# A helical minibinder against a Bacillota nucleotidyltransferase

Target, a nucleotidyltransferase from Bacillota: MRKIQYKFTNLKKAYQRLVEVANLYDGKNEIIRDSLIQRFEFTYELTHKTLQEFFKYSGITMENSFPRMIYKKAYANHLIDNDKIWINLLEDRNATSHLYSEQIANEIAHRIVTDYVEVIGKLIEKLDELI

Starting minibinder, 76 residues: DDEDAQEELLDALRFSFLAELSAAIAEFSNDAAEVVEVMRAFLRRLRRRHGGTPAGRAADEFVQRAIRRFSRRRRQ

A model of the two together, with the target as the first chain:
């Protein structure tokens, strides 16, 4: 119980920092864009760890620890509405671990602002009800 | 336990880094080189204080990814 609450508190803090930069991002400023991507990586990591801890406390069995399984389980347990957006989120998160072009960085930043901030926020709202 | 403490330290280090990054961006908003120097200074302090720990190694990678990301424009 205490570990899940600690993890969830940190996820909410990281999400707030992500939203702050997302609100500053004008689609052009590369310094703000790169900060947005860094915060997205951090927020994603805390989302993943919070869900793992939540499933442990809830007694939900994980067949494996692969990231796709986490979001399939989240969908099956009504924590998220659309597991396909979360799979896209995972793919973009993996892409940020490697060197990528300015074009790819702009595309990922766009999806963070238009899609991922929203779906992470909805998950946090749902977890607020349950934690 | 030691694993939980390392996870907490890692989170604290990454929050601290992002706070310094935010301050650097506010001060040097159009000067990527100045922002990178702030990140390098953080990395030097991080290595000095935590370089031999699991949290320190993970935070080091987090900071290095930021430096590489911000430096990308300058490699062209």

The site is mostly helical. Target residues Q38, R39, E41 and F42 form its middle, with K3, Y6, K7 and N10 on one side and E30, I31, D34 and the loop residue Y100 on the other. The binder covers it mainly with helices 1 and 3.

All structures and effects described here come from computation, and none was measured in an experiment. Each design makes one swap in the parent sequence, meaning the best binder up to that point.

## Helix 1 and the patch around target I31

Swapping F to H at position 17 gives a design that underperforms the parent sequence in silico by a wide margin. Binder F17, in helix 1, only grazes target Q38, yet with histidine there no reliable complex is predicted. So slight a contact does not explain the loss, though the phenyl ring may help support the binder's own fold.

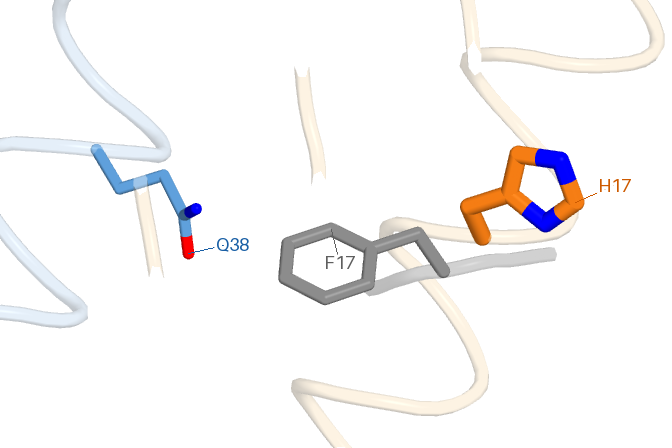
F to H at position 17 beside target Q38, with the old side chain in gray, the new one in orange and target residues in blue. Only one of the repeated predictions is pictured each time, with dashes for its possible hydrogen bonds; only those that persist from model to model count as bonds in the text.

With D to H at position 11, the design also underperforms heavily. In the parent sequence, this helix 1 aspartate forms a salt bridge with target K7 and a hydrogen bond to target N10. Histidine is bulkier and mostly neutral, so it probably cannot replace the carboxylate, and the variant has no dependable placement on the target.

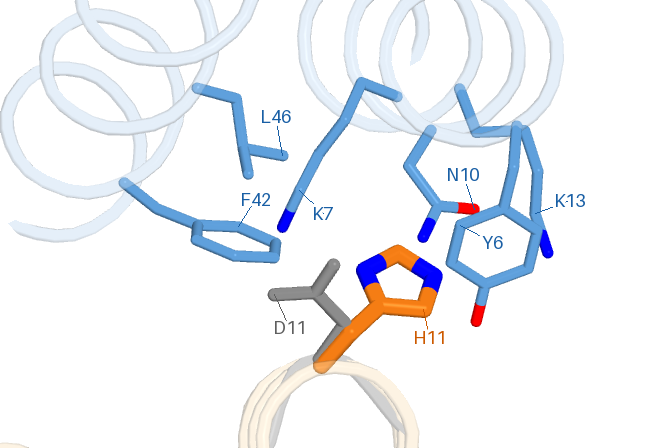
D to H at position 11, laid onto the parent's pose, with target K7, N10 and their neighbours.

The swap of I to V at position 25 outperforms the parent sequence in silico and is carried forward. Binder I25 in helix 1 rests against target I31, whereas valine meets both I31 and I32. The shorter branched side chain may settle more closely into this hydrophobic patch. The gain comes even though, in this model, binder R72 loses contact with target Y100 and binder R73 with target E30.

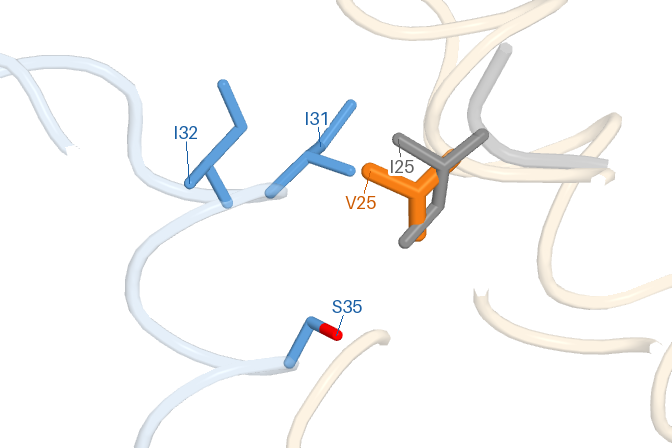
I to V at position 25, with target I31, I32 and S35.

Changing F to H at position 70 leaves performance about level, and the swap is not kept. The helix 3 phenylalanine lies against target I31 and D34. Histidine preserves that packing and adds a hydrogen bond to the I31 backbone, while the backbone of binder A66 gains one to target Q38. Either ring seems to serve, and the added polar contacts bring no clear benefit.

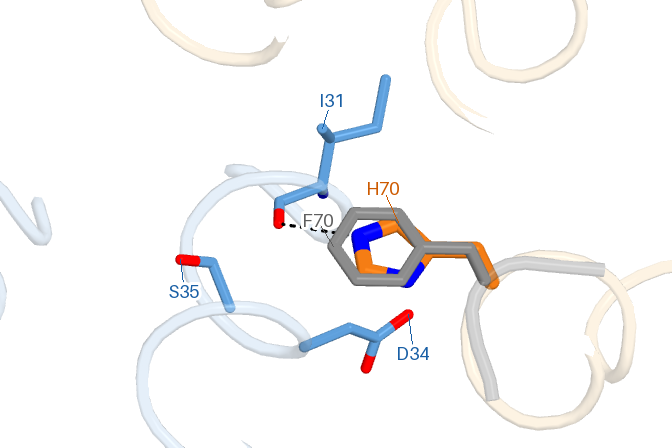
F to H at position 70, with target I31, D34 and S35.

A design carrying D to Q at position 11 strongly underperforms in silico. Where aspartate engages target K7 and N10, glutamine yields no trustworthy bound structure. Glutamine can form hydrogen bonds but is longer and uncharged. Together with the histidine result, this suggests that the position depends on negative charge, short reach or both.

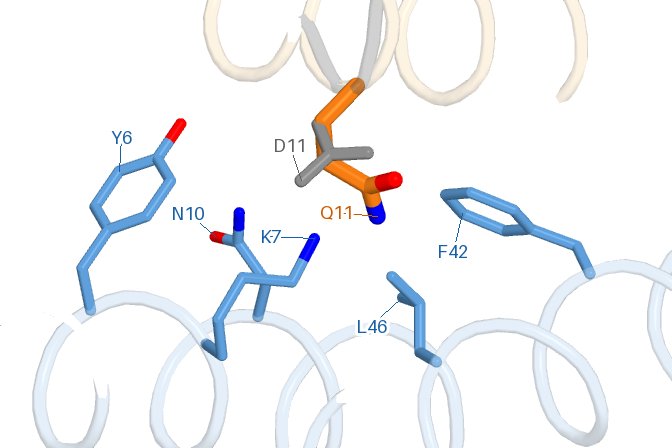
D to Q at position 11, overlaid on the parent's pose, near target Y6, K7 and N10.

Swapping L to K at position 18 falls far short of the parent sequence. Binder L18 sits in the middle of the site against target Q38, R39 and F42, and its backbone hydrogen-bonds to R39. The lysine variant cannot be placed with confidence, plausibly because it would bury a positive charge next to that arginine.

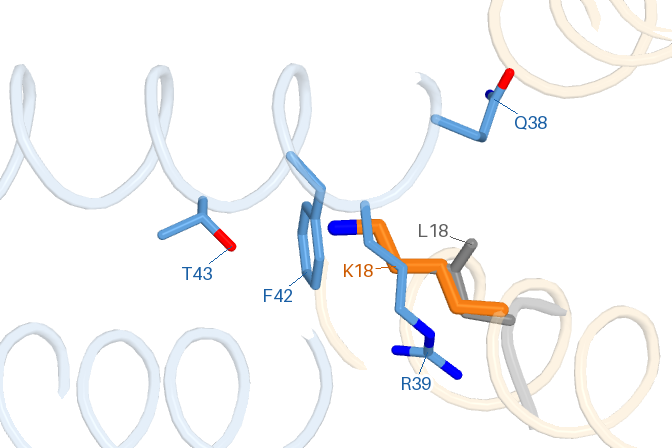
L to K at position 18, laid onto the parent's pose, with target Q38, R39, F42 and T43.

## Target F42 and the rim of the site

With R to I at position 14, the design outperforms in silico and becomes the parent sequence. The helix 1 arginine leans on target F42 and forms a salt bridge with target E45. Isoleucine retains only the F42 contact, so the salt bridge appears dispensable, and a more compact side chain may fit better beside the ring.

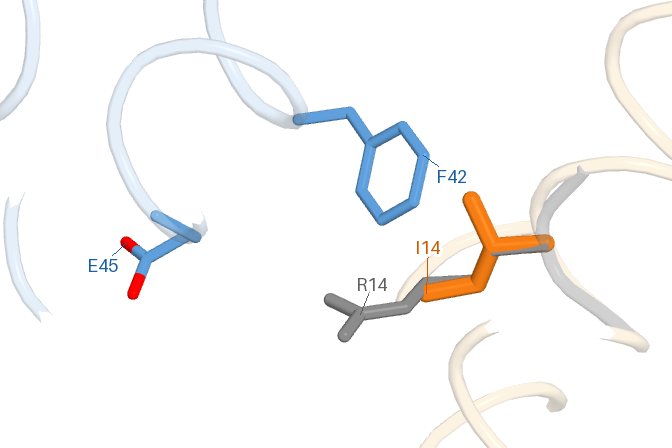
R to I at position 14, with target F42 and E45.

The swap of E to Q at position 8 performs on a par with the parent sequence and is not adopted. Binder E8, in helix 1, only brushes target Y6 in the parent's model. Q8 packs against that tyrosine and makes a backbone hydrogen bond to it, and binder L18 picks up contact with target Q38. The charge at position 8 seems to matter little.

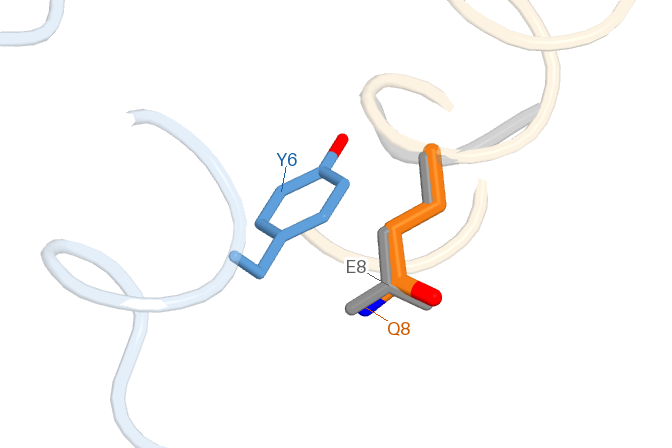
E to Q at position 8, beside target Y6.

Changing F to S at position 28 makes no appreciable difference in silico, so F28 stays. This binder loop residue makes only glancing contact with target I31 in either form, which probably explains why a large ring can give way to a small polar group.

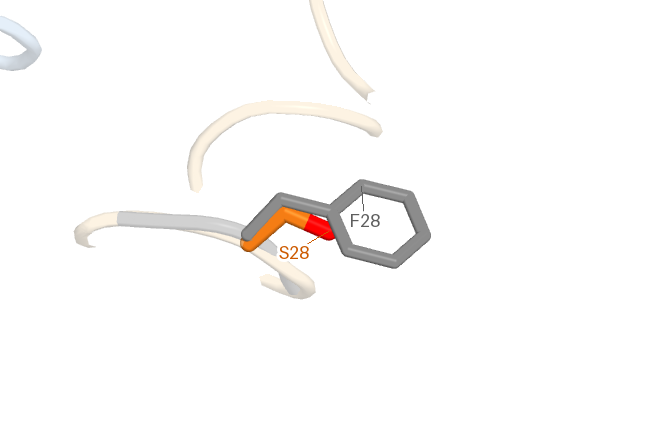
F to S at position 28, with no target residue near enough to be drawn.

A design with I to V at position 14 roughly matches the parent sequence, which keeps I14. Both side chains lie against target F42, so the extra carbon of isoleucine appears unnecessary for that contact.

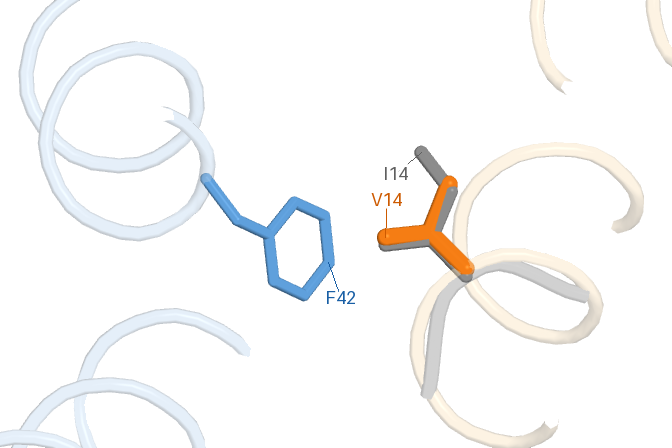
I to V at position 14, beside target F42.

Swapping R to N at position 72 neither outperforms nor underperforms, and arginine is retained. In the current parent, this helix 3 residue rests on target Y100, while the shorter asparagine just skims target L99. Packing on this target loop seems to contribute little.

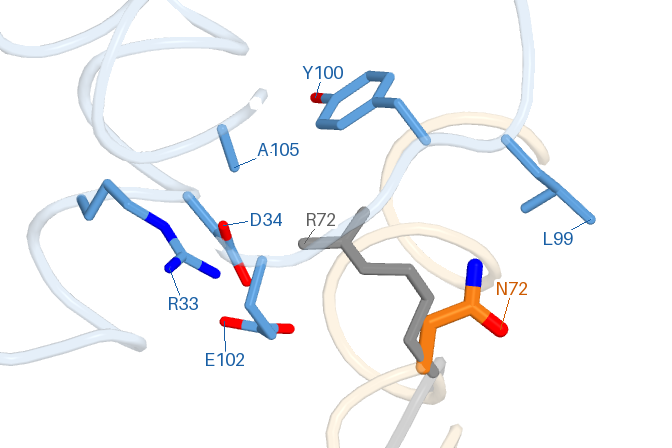
R to N at position 72, with target R33, D34, L99, Y100, E102 and A105.

With S to D at position 22, the result is again about even, and the parent sequence stands. The helix 1 serine hydrogen-bonds to target R39, and aspartate turns this into a salt bridge. The cost of stripping water from a carboxylate may offset the added attraction.

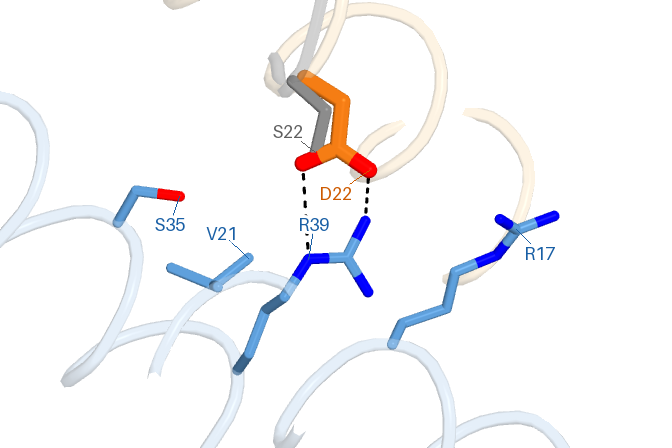
S to D at position 22, with target R17, V21, S35 and R39.

The swap of D to H at position 4 ties with the parent sequence in silico and is set aside. Binder D4, near the start of helix 1, forms a salt bridge with target K3, which histidine scarcely reaches. This pair is probably more exposed to solvent than the one at position 11, where the same swap is very costly.

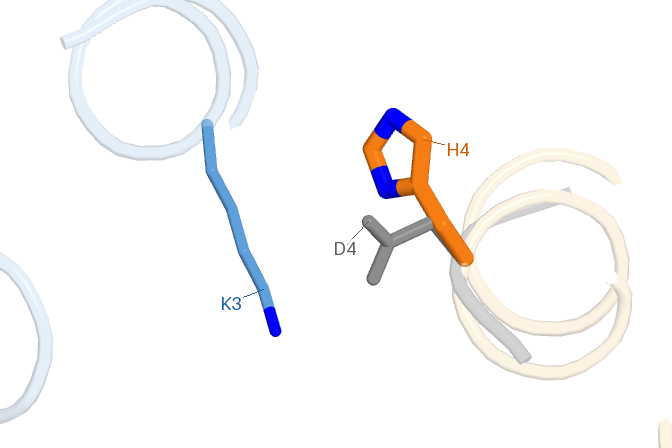
D to H at position 4, beside target K3.

Changing I to K at position 14 also holds level, so isoleucine remains. Lysine keeps the packing on target F42 and restores the salt bridge to target E45. Since isoleucine, valine and lysine fare alike, positive charge is unlikely to be arginine's drawback. Its bulky guanidinium group might be, but the contacts do not settle this.

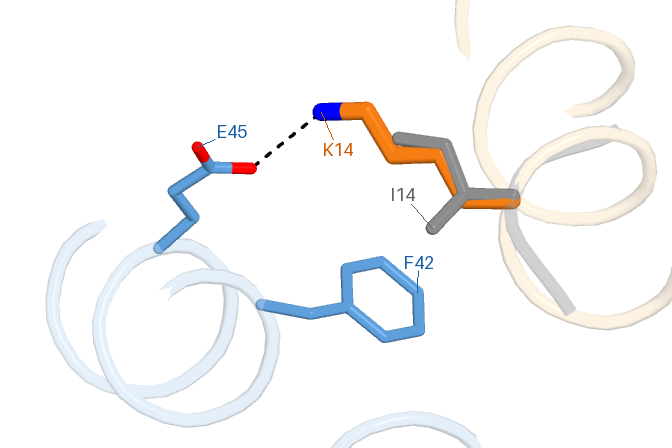
I to K at position 14, with target F42 and E45.

## Around target Q38, R39 and the N29 loop

A design with A to K at position 66 underperforms severely in silico. The methyl group of binder A66, in helix 3, sits against target Q38, and with lysine no convincing complex emerges. There is probably too little room here for a long, charged side chain.

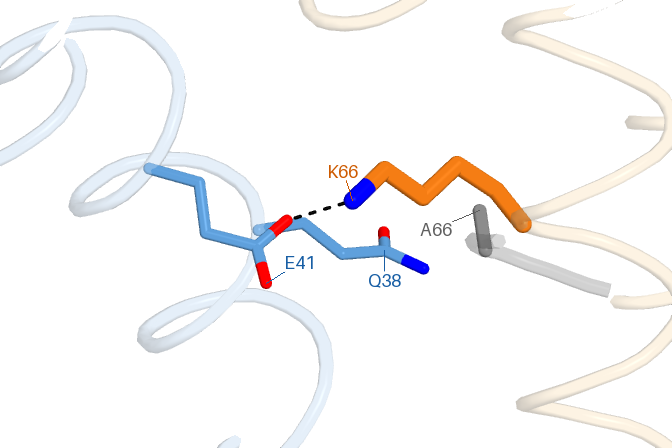
A to K at position 66, overlaid on the parent's pose, with target Q38 and E41.

Swapping A to G at position 66 outperforms the parent sequence and is carried forward. Glycine gives up most of alanine's contact with target Q38, while binder F17 now packs against that residue. Glycine usually costs a helix some stability, but removing the methyl may let the surrounding side chains close around Q38. A tight space would also account for the lysine result.

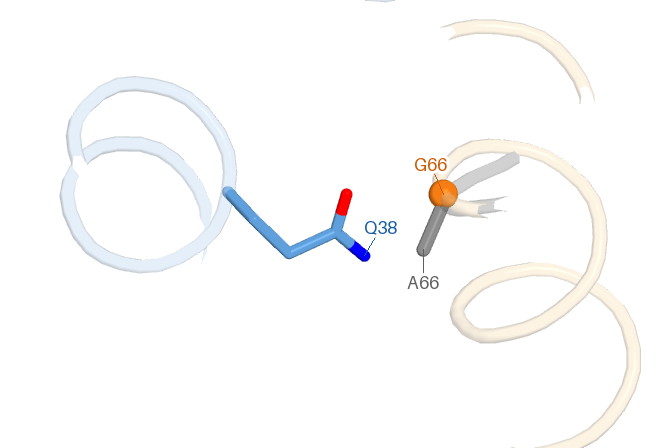
A to G at position 66, beside target Q38.

With S to P at position 29, performance in silico is essentially unchanged, and serine stays. This binder loop position makes a backbone hydrogen bond to target N29 before and after the swap. The contact does not use the binder's side chain, and the loop seems to accommodate the more rigid proline.

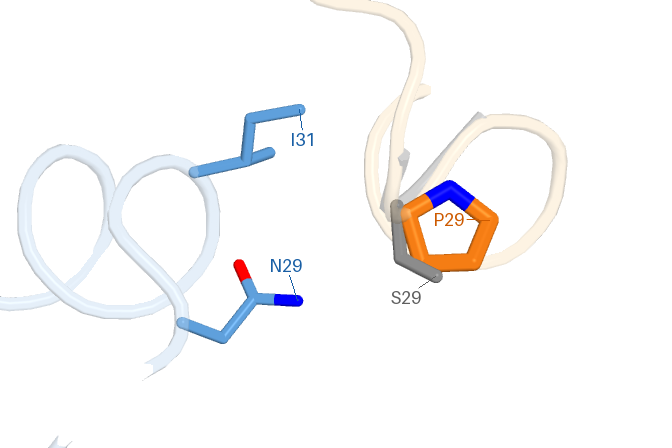
S to P at position 29, with target N29 and I31.

The swap of L to G at position 21 underperforms the parent sequence by a long way. Binder L21 in helix 1 presses on target Q38, whereas glycine makes no lasting contact with the target. Binder R69 also loses its hydrogen bond to Q38. Removing the leucine likely opens a gap in the packing and may loosen the helix.

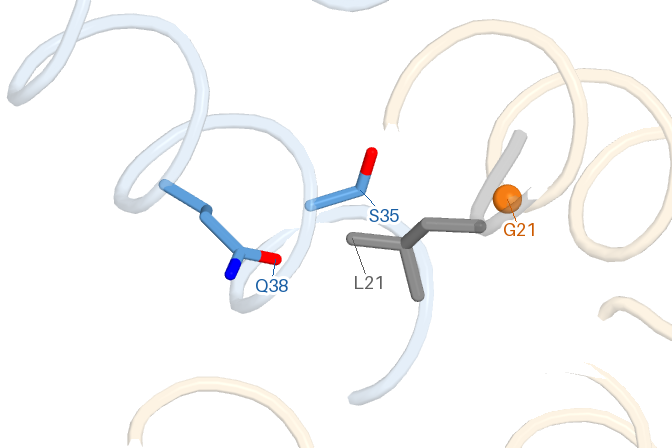
L to G at position 21, with target S35 and Q38.

Changing S to D at position 22, now in the parent sequence that carries G66, comes out about even and is not kept. Serine's hydrogen bond to target R39 gives way to salt bridges with target R17 and R39, while binder R73 loses its salt bridge to target E30. As before, charge pairing here brings no net predicted gain.

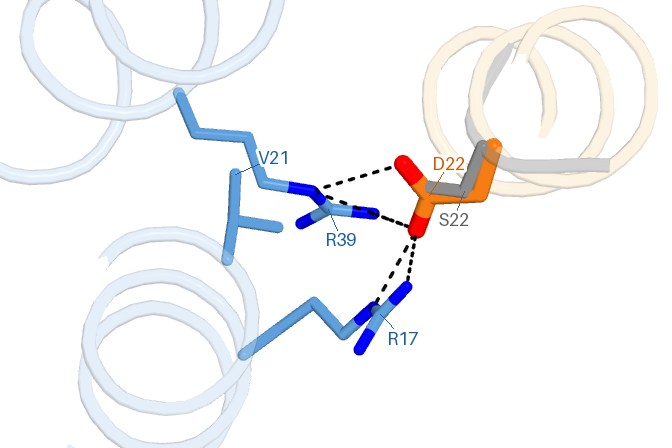
S to D at position 22, with target R17, V21 and R39.

## The whole interface

The best design combines I to V at position 25, R to I at position 14 and A to G at position 66, and it far outperforms the starting sequence in silico.

Its sequence: DDEDAQEELLDALIFSFLAELSAAVAEFSNDAAEVVEVMRAFLRRLRRRHGGTPAGRAADEFVQRGIRRFSRRRRQ

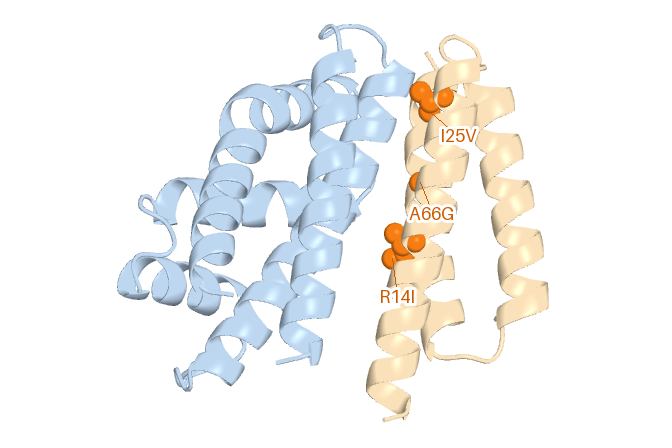
The whole complex, with the target in pale blue, the binder in pale orange and the side chains that differ from the start as orange spheres.

The predictions favor close hydrophobic packing around target Q38 and F42. On the binder, that means keeping F17, L18 and L21, with a very small residue at position 66, where glycine does best of those tried. They also favor aspartate at position 11, facing target K7 and N10, and valine at position 25, against target I31 and I32. At position 14, isoleucine, valine and lysine all suit target F42, while arginine does less well. Binder F15, F62, R65 and R69 also sit in the modelled interface, but no swap tests them.

Binder positions 4, 8, 22, 28, 29, 70 and 72 tolerate the swaps tried, and extra hydrogen bonds or salt bridges there offer no clear computed advantage. The changes to avoid are lysine at position 18 or 66, histidine or glutamine at 11, histidine at 17 and glycine at 21.